Biochemist: A loop leucine beside a cysteine marks this site on our target, an HNH endonuclease from Streptomycetaceae.

The target sequence is: MKSHSKRREAIARGNNAAARLRRAVRKAVRGTCARCLTDYLPSAVDIDHIIPLSRGGEDVDSNVQVLCKLCHKLKTNEDFNRKPLPF

The starting nanobody, numbered sequentially rather than by an antibody scheme, is: QVQLVESGGGLVQAGGSLTLSCVASGRISSSYAMGWFRQAPGKEREFVAAIRLRDGSTNYADSVKGRFTISRDDAKNTVYLQMNSLKPEETAVYYCAAADLRRGYTLDGENKYWGQGTQVTVSS

Backbone model:
Amino acid sequence: MKSHSKRREAIARGNNAAARLRRAVRKAVRGTCARCLTDYLPSAVDIDHIIPLSRGGEDVDSNVQVLCKLCHKLKTNEDFNRKPLPF
Amino acid sequence: QVQLVESGGGLVQAGGSLTLSCVASGRISSSYAMGWFRQAPGKEREFVAAIRLRDGSTNYADSVKGRFTISRDDAKNTVYLQMNSLKPEETAVYYCAAADLRRGYTLDGENKYWGQGTQVTVSS
């Protein structure tokens, strides 16, 4: 077994959280919106970074969530109006 | 499994206030959000408010913003809905809900639990 295979698996688990969550939602044929707690079809949700990548968030499991389109728009507006996070 | 018990419903005059409580028992963790939905006769159940247990962040339906406040007491495993300036059209059965946000996209599980509801009646 080659060490690069283990490294790829580790990177995928740590750095592809949004993609993993999107695939899980599609496989389940539903996603629960983290803000309004309502279930939606996969086409009606977005995968959101709780702390946006542009503000220093990482693409890891603890920083991704499912939001319906409306809640995503509202959350995006809140993020735009927030002060920058410390680095 | 999670069990939810609501209390605090009743009759109140328009413009009045009421506090609902929801006590949770069973396995609840920081991956959950808890909240309130309501269903008026002849209407679909609608979202009212939620609080995320991980960080305490809140979300409200537009129709209740500024009048309703959701809060929690972690020591009592309880979530509250403070309802101020109540309107007759807010007469409904109010349901507590708990959702495991990490399981909202798995094939194998229910991730949402419901209380039996508590009646709120707002008279003019």

Structural biologist: All structures and binding outcomes here are computed predictions, not assay measurements. Initially, binder Ala33, Phe37 and Ala50 surround target Leu37, while CDR3 lays Tyr105 against a target helix.

Biochemist: Does the first step, A50M/L101A/R103N/K112R, leave binding better or worse?

Structural biologist: Far worse, in the prediction. In the parent sequence, binder Ala50 meets target Leu37, Leu101 meets target Ala34, and Lys112 forms a salt bridge with target Asp39. The variant cannot be placed reliably, and no single substitution can be blamed.

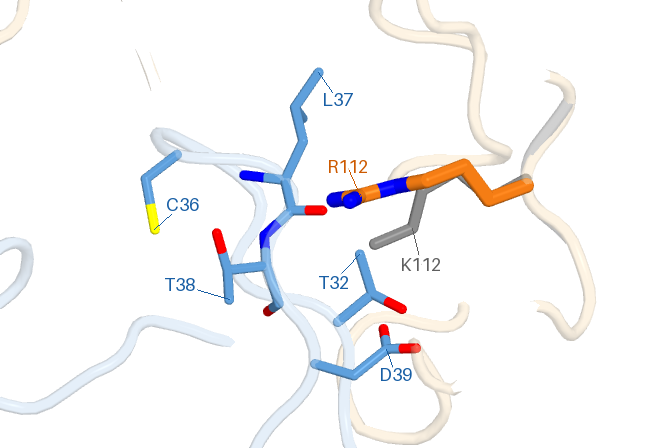
K112R overlaid on the parent pose, old side chain gray and new orange, with target residues including Leu37 and Asp39 in blue. The close-ups each come from a single predicted structure, whose polar contacts are dashed; the text goes by what most predictions agree on, which may be fewer bonds.

Biochemist: Does R54L/L101F/G104E/T106A weaken or strengthen the association?

Structural biologist: It is predicted to weaken it greatly, leaving the pose uncertain. Binder Gly104 makes backbone hydrogen bonds to target Arg30 and Thr32, and glutamate may disfavor the loop shape they require.

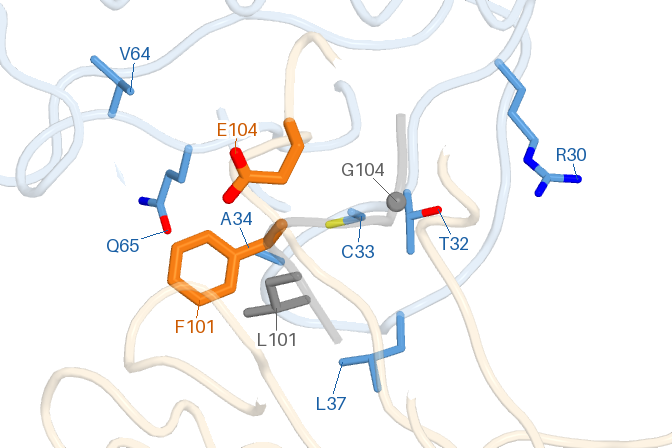
L101F/G104E near target Arg30, Thr32 and Ala34.

Biochemist: How does binding shift, if at all, with G35D/R54G/L101I/G104H?

Structural biologist: Sharply downward in the model, with no dependable placement. Binder Gly104 is again replaced, and Asp35 could bring a charge beside the target's nonpolar Leu37. Either might hurt.

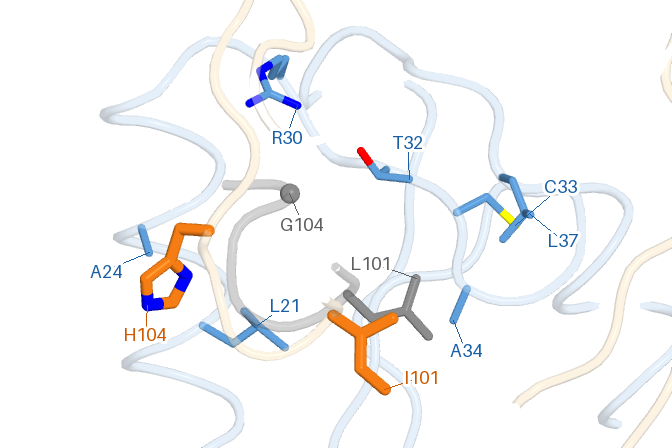
G104H/L101I overlaid on the parent pose, near target Arg30, Thr32 and Ala34.

Biochemist: Characterise the outcome of A99V/R103G/T106V/D108A.

Structural biologist: Improved predicted binding, so this becomes the parent sequence. Binder Val99 rests against target Leu37, which alanine only grazed, and that added nonpolar contact plausibly helps. Binder Gly103 and Val106 only brush the target, Ala108 makes no lasting contact, and Tyr105 loses its packing against target Leu21.

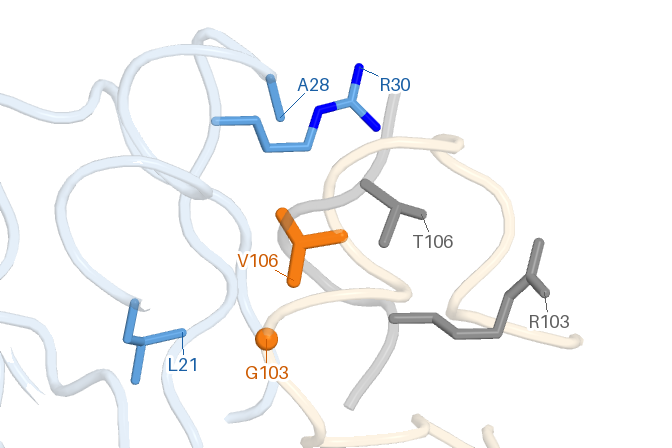
T106V/R103G near target Leu21, Ala28 and Arg30.

Biochemist: Is L101R/G103V/V106L/L107M better or worse than this new parent?

Structural biologist: Much worse, by prediction, and its position is unresolved. Binder Leu101 covers target Ala34, a small nonpolar surface that probably suits arginine poorly. The other substitutions may crowd CDR3.

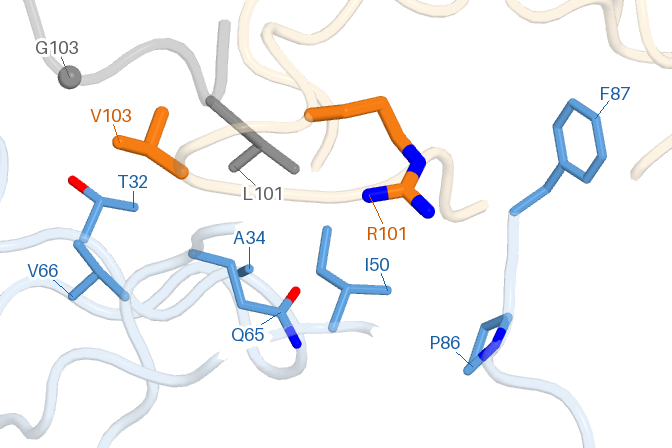
L101R/G103V near target Thr32, Ala34 and Gln65.

Biochemist: Does G103D/N111G strengthen or weaken the association?

Structural biologist: It weakens the modelled association, and the pose moves. Binder Gly111 loses the hydrogen bond that asparagine made to target Thr32, while Asp103 merely skims target Leu21, apparently offering little in return.

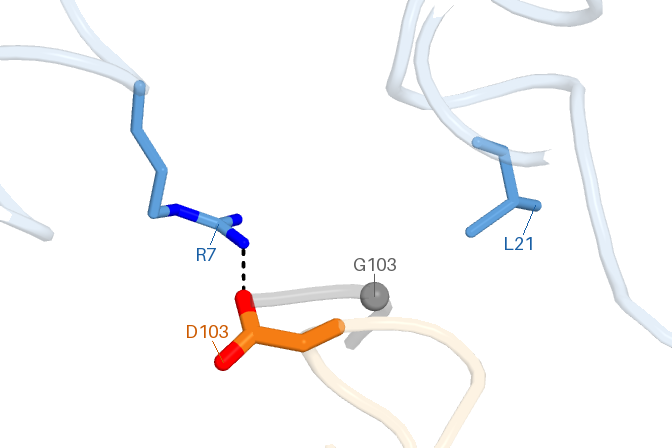
G103D near target Arg7 and Leu21.

Biochemist: How does binding shift with R52K/V99A/G103L/K112N?

Structural biologist: Predicted binding falls steeply, with no trustworthy pose. In the parent, binder Arg52 hydrogen-bonds to target Gln65, Val99 meets target Leu37, and Lys112 pairs with target Asp39. Alanine offers less surface and asparagine no charge, so several losses may combine.

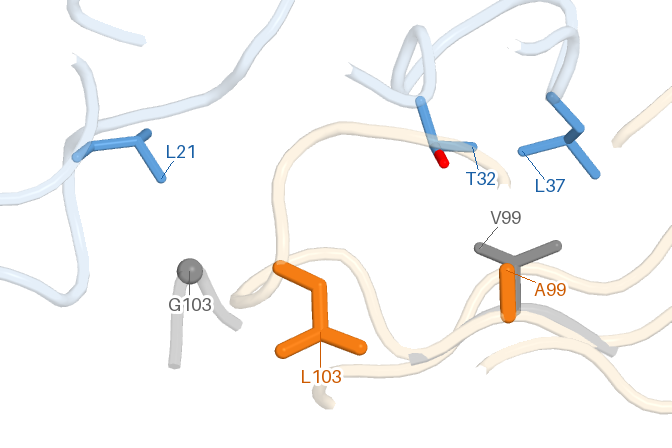
G103L/V99A overlaid on the parent pose, near target Leu21, Thr32 and Leu37.

Biochemist: What is the outcome of V99L/G103D/V106I/L107N?

Structural biologist: Severely impaired binding is predicted. Leucine may fit against target Leu37 less neatly than binder Val99 does, but without a reliable pose the contacts cannot settle it.

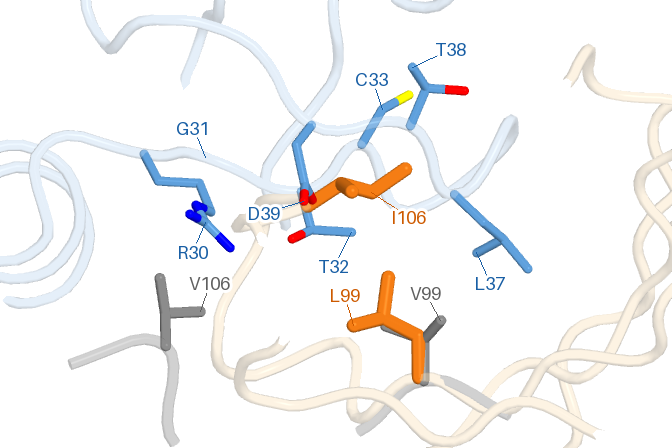
V106I/V99L overlaid on the parent pose, near target Arg30, Thr32 and Leu37.

Biochemist: Tell me whether A33S/L101F/R102S/G109E binds better or worse.

Structural biologist: Better, in the model, and it is carried forward. Binder Phe101 keeps leucine's contact with target Ala34 and also reaches Leu37, which binder Ser33 still touches. The pose shifts: binder Tyr105 regains target Leu21, while binder Arg52 and Asn111 lose hydrogen bonds. The broader ring may help, although L101F also appears in step two, so its companions evidently matter.

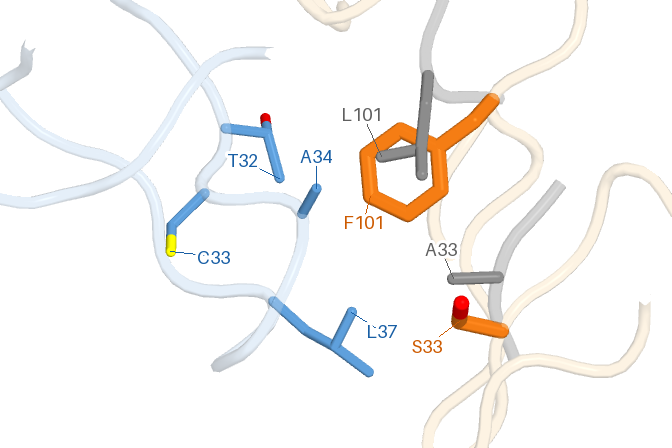
L101F/A33S near target Thr32, Ala34 and Leu37.

Biochemist: Does V99G/Y105R/L107V/E109D weaken or strengthen the association?

Structural biologist: It greatly weakens the computed association, and no clear pose emerges. Binder Val99 and Tyr105 lie against target Leu37 and Leu21, respectively. Removing one side chain and charging the other probably undermines both nonpolar contacts.

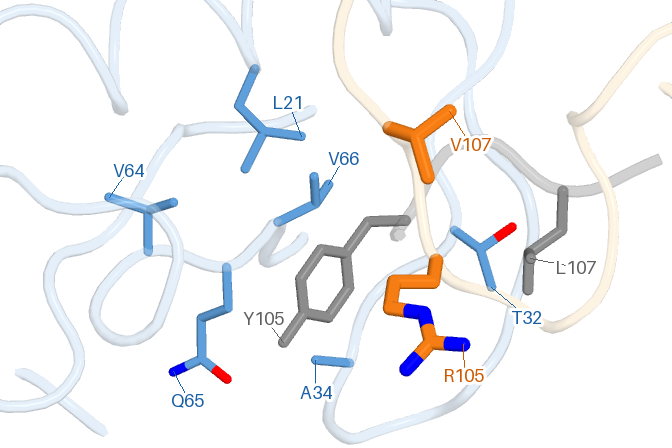
Y105R/L107V near target Leu21, Thr32 and Val66.

Biochemist: Does binding shift with S33Y/N59L?

Structural biologist: Far downward, by prediction, with the placement in doubt. Binder Asn59 hydrogen-bonds to the backbone of target Arg35, which a leucine side chain cannot do. Tyrosine may also be too bulky where binder Ser33 meets target Leu37.

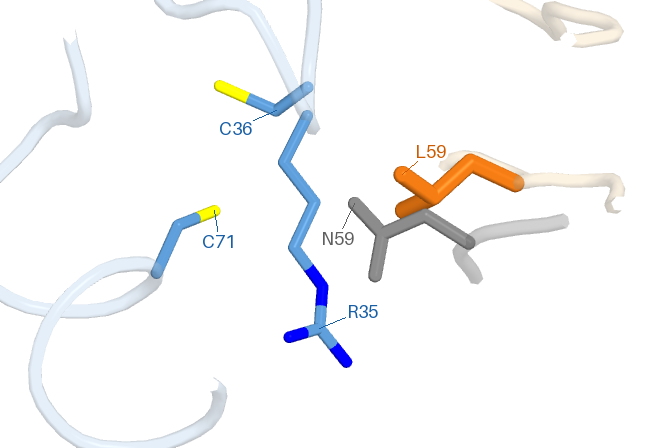
N59L near target Arg35, Cys36 and Cys71.

Biochemist: Characterise the outcome of M34F/L107V.

Structural biologist: Improved binding is predicted, making this the parent sequence. Binder Leu107 only grazed target Arg30 and Thr32; Val107 makes backbone hydrogen bonds to both and nestles against Thr32. The shorter side chain perhaps lets the backbone approach. Binder Phe34, like methionine, hardly reaches target Leu37, though it could contribute indirectly.

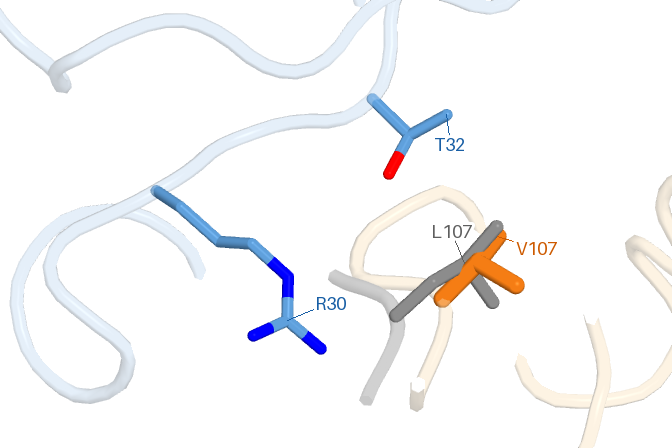
L107V near target Arg30 and Thr32.

Biochemist: Does Y105L/E109D leave binding better or worse?

Structural biologist: Worse, as modelled. Binder Tyr105 contacts target Leu21, Ala34, Gln65 and Val66, and bonds backbone to backbone with Thr32. Leucine instead sits against target Ala24, Val25, Ala28 and Gly31, and binder Val107 loses its backbone hydrogen bonds. Binder Asp109 gains a salt bridge with target Arg30, which seemingly cannot offset the rearrangement.

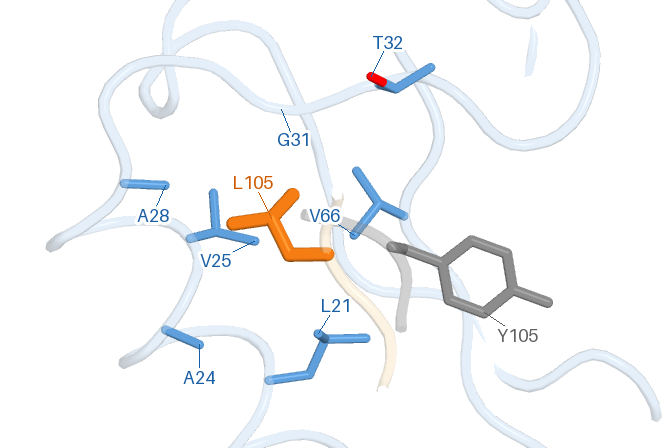
Y105L near target Leu21, Val25, Thr32 and Val66.

Biochemist: Does S33D/F34V/F101Y/V106A strengthen or weaken the association?

Structural biologist: A large weakening is expected, with no settled pose. Binder Asp33 and Tyr101 would add a charge and a hydroxyl near target Leu37. Alanine would also trim binder Val106, which now lies against target Ala24, Val25 and Ala28.

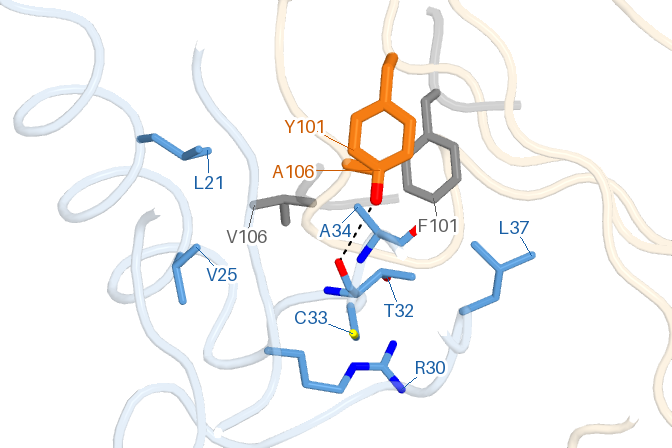
F101Y/V106A near target Val25, Ala34 and Leu37.

Biochemist: Which way, if any, does F34W/K112N shift binding?

Structural biologist: Steeply downward in the prediction, leaving the geometry uncertain. Neutral asparagine cannot keep binder Lys112's salt bridge with target Asp39, and tryptophan may strain the nanobody's own packing.

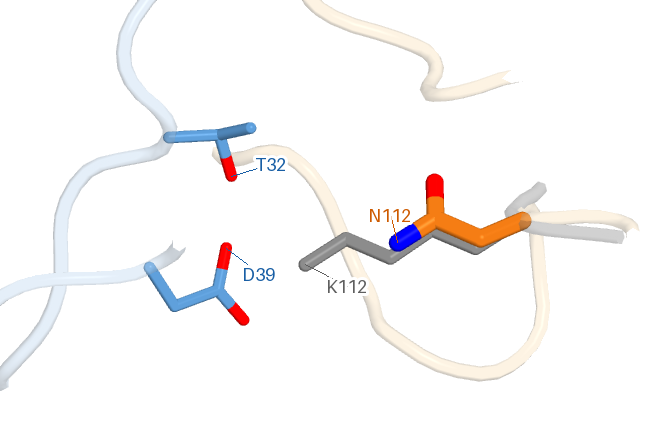
K112N overlaid on the parent pose, near target Thr32 and Asp39.

Biochemist: How would you characterise S33G/V99Y?

Structural biologist: Greatly impaired predicted binding. Binder Tyr99 touches target Thr32 and Leu37 and hydrogen-bonds to the latter's backbone, but Gly33 loses its contact. Binder Asn59 also drops a hydrogen bond to target Arg35, and Tyr105 loses its backbone bond to target Thr32 and its contact with Ala34. The large ring may gain locally while displacing its neighbors.

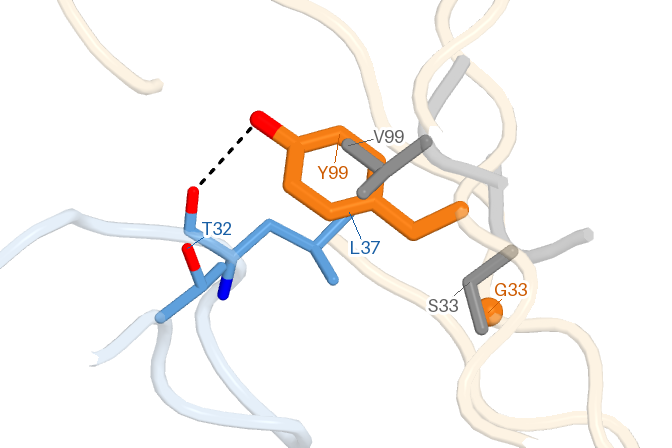
V99Y/S33G near target Thr32 and Leu37.

Biochemist: Is R52K/K112D better or worse than the parent sequence?

Structural biologist: Far worse in the model, without a credible pose. Binder Asp112 would face target Asp39 with a like charge, and lysine may not preserve binder Arg52's hydrogen bond to target Gln65, which this parent has regained.

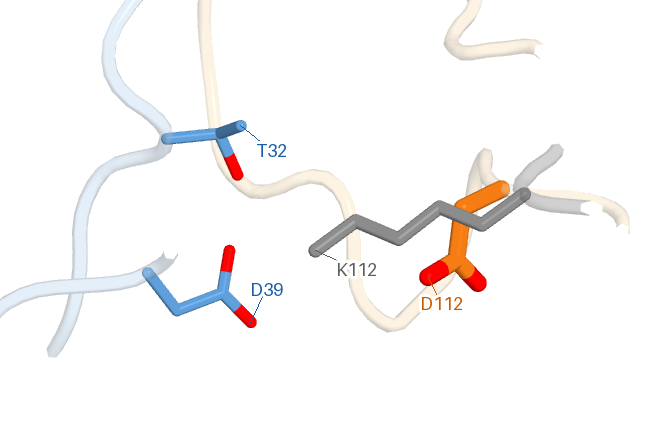
K112D near target Thr32 and Asp39.

Biochemist: Which design comes out best overall?

Structural biologist: The one from step twelve, carrying A33S/M34F/A99V/L101F/R102S/R103G/T106V/L107V/D108A/G109E. Its predicted binding is far better than the starting design's, with moderate confidence in the interface.

Its sequence is: QVQLVESGGGLVQAGGSLTLSCVASGRISSSYSFGWFRQAPGKEREFVAAIRLRDGSTNYADSVKGRFTISRDDAKNTVYLQMNSLKPEETAVYYCAAVDFSGGYVVAEENKYWGQGTQVTVSS

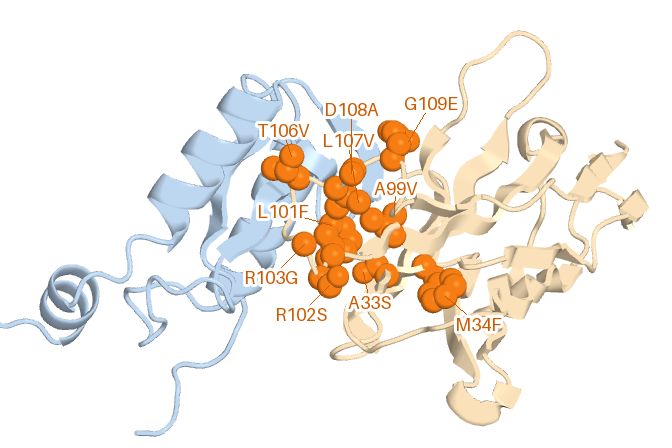
The final complex, with the target pale blue, the binder pale orange and side chains that differ from the start as orange spheres.

Biochemist: So what does this target want from a binder?

Structural biologist: The predictions favor a snug, largely nonpolar enclosure for target Leu37: small residues at binder positions 33 and 50, valine at 99, and phenylalanines at 37 and 101, with Phe47 against target Cys36. In CDR3, they favor aromatic Tyr105, Val106 against the target helix, and compact Val107, with backbone hydrogen bonds to target Arg30 and Thr32. The preferred polar partners are binder Arg52 for target Gln65, Asn59 for target Arg35, and Lys112 for target Asp39.

They disfavor charge or excess bulk around target Leu37, replacing binder Tyr105, and giving up Lys112. Since every step combines substitutions, these individual preferences remain inferences.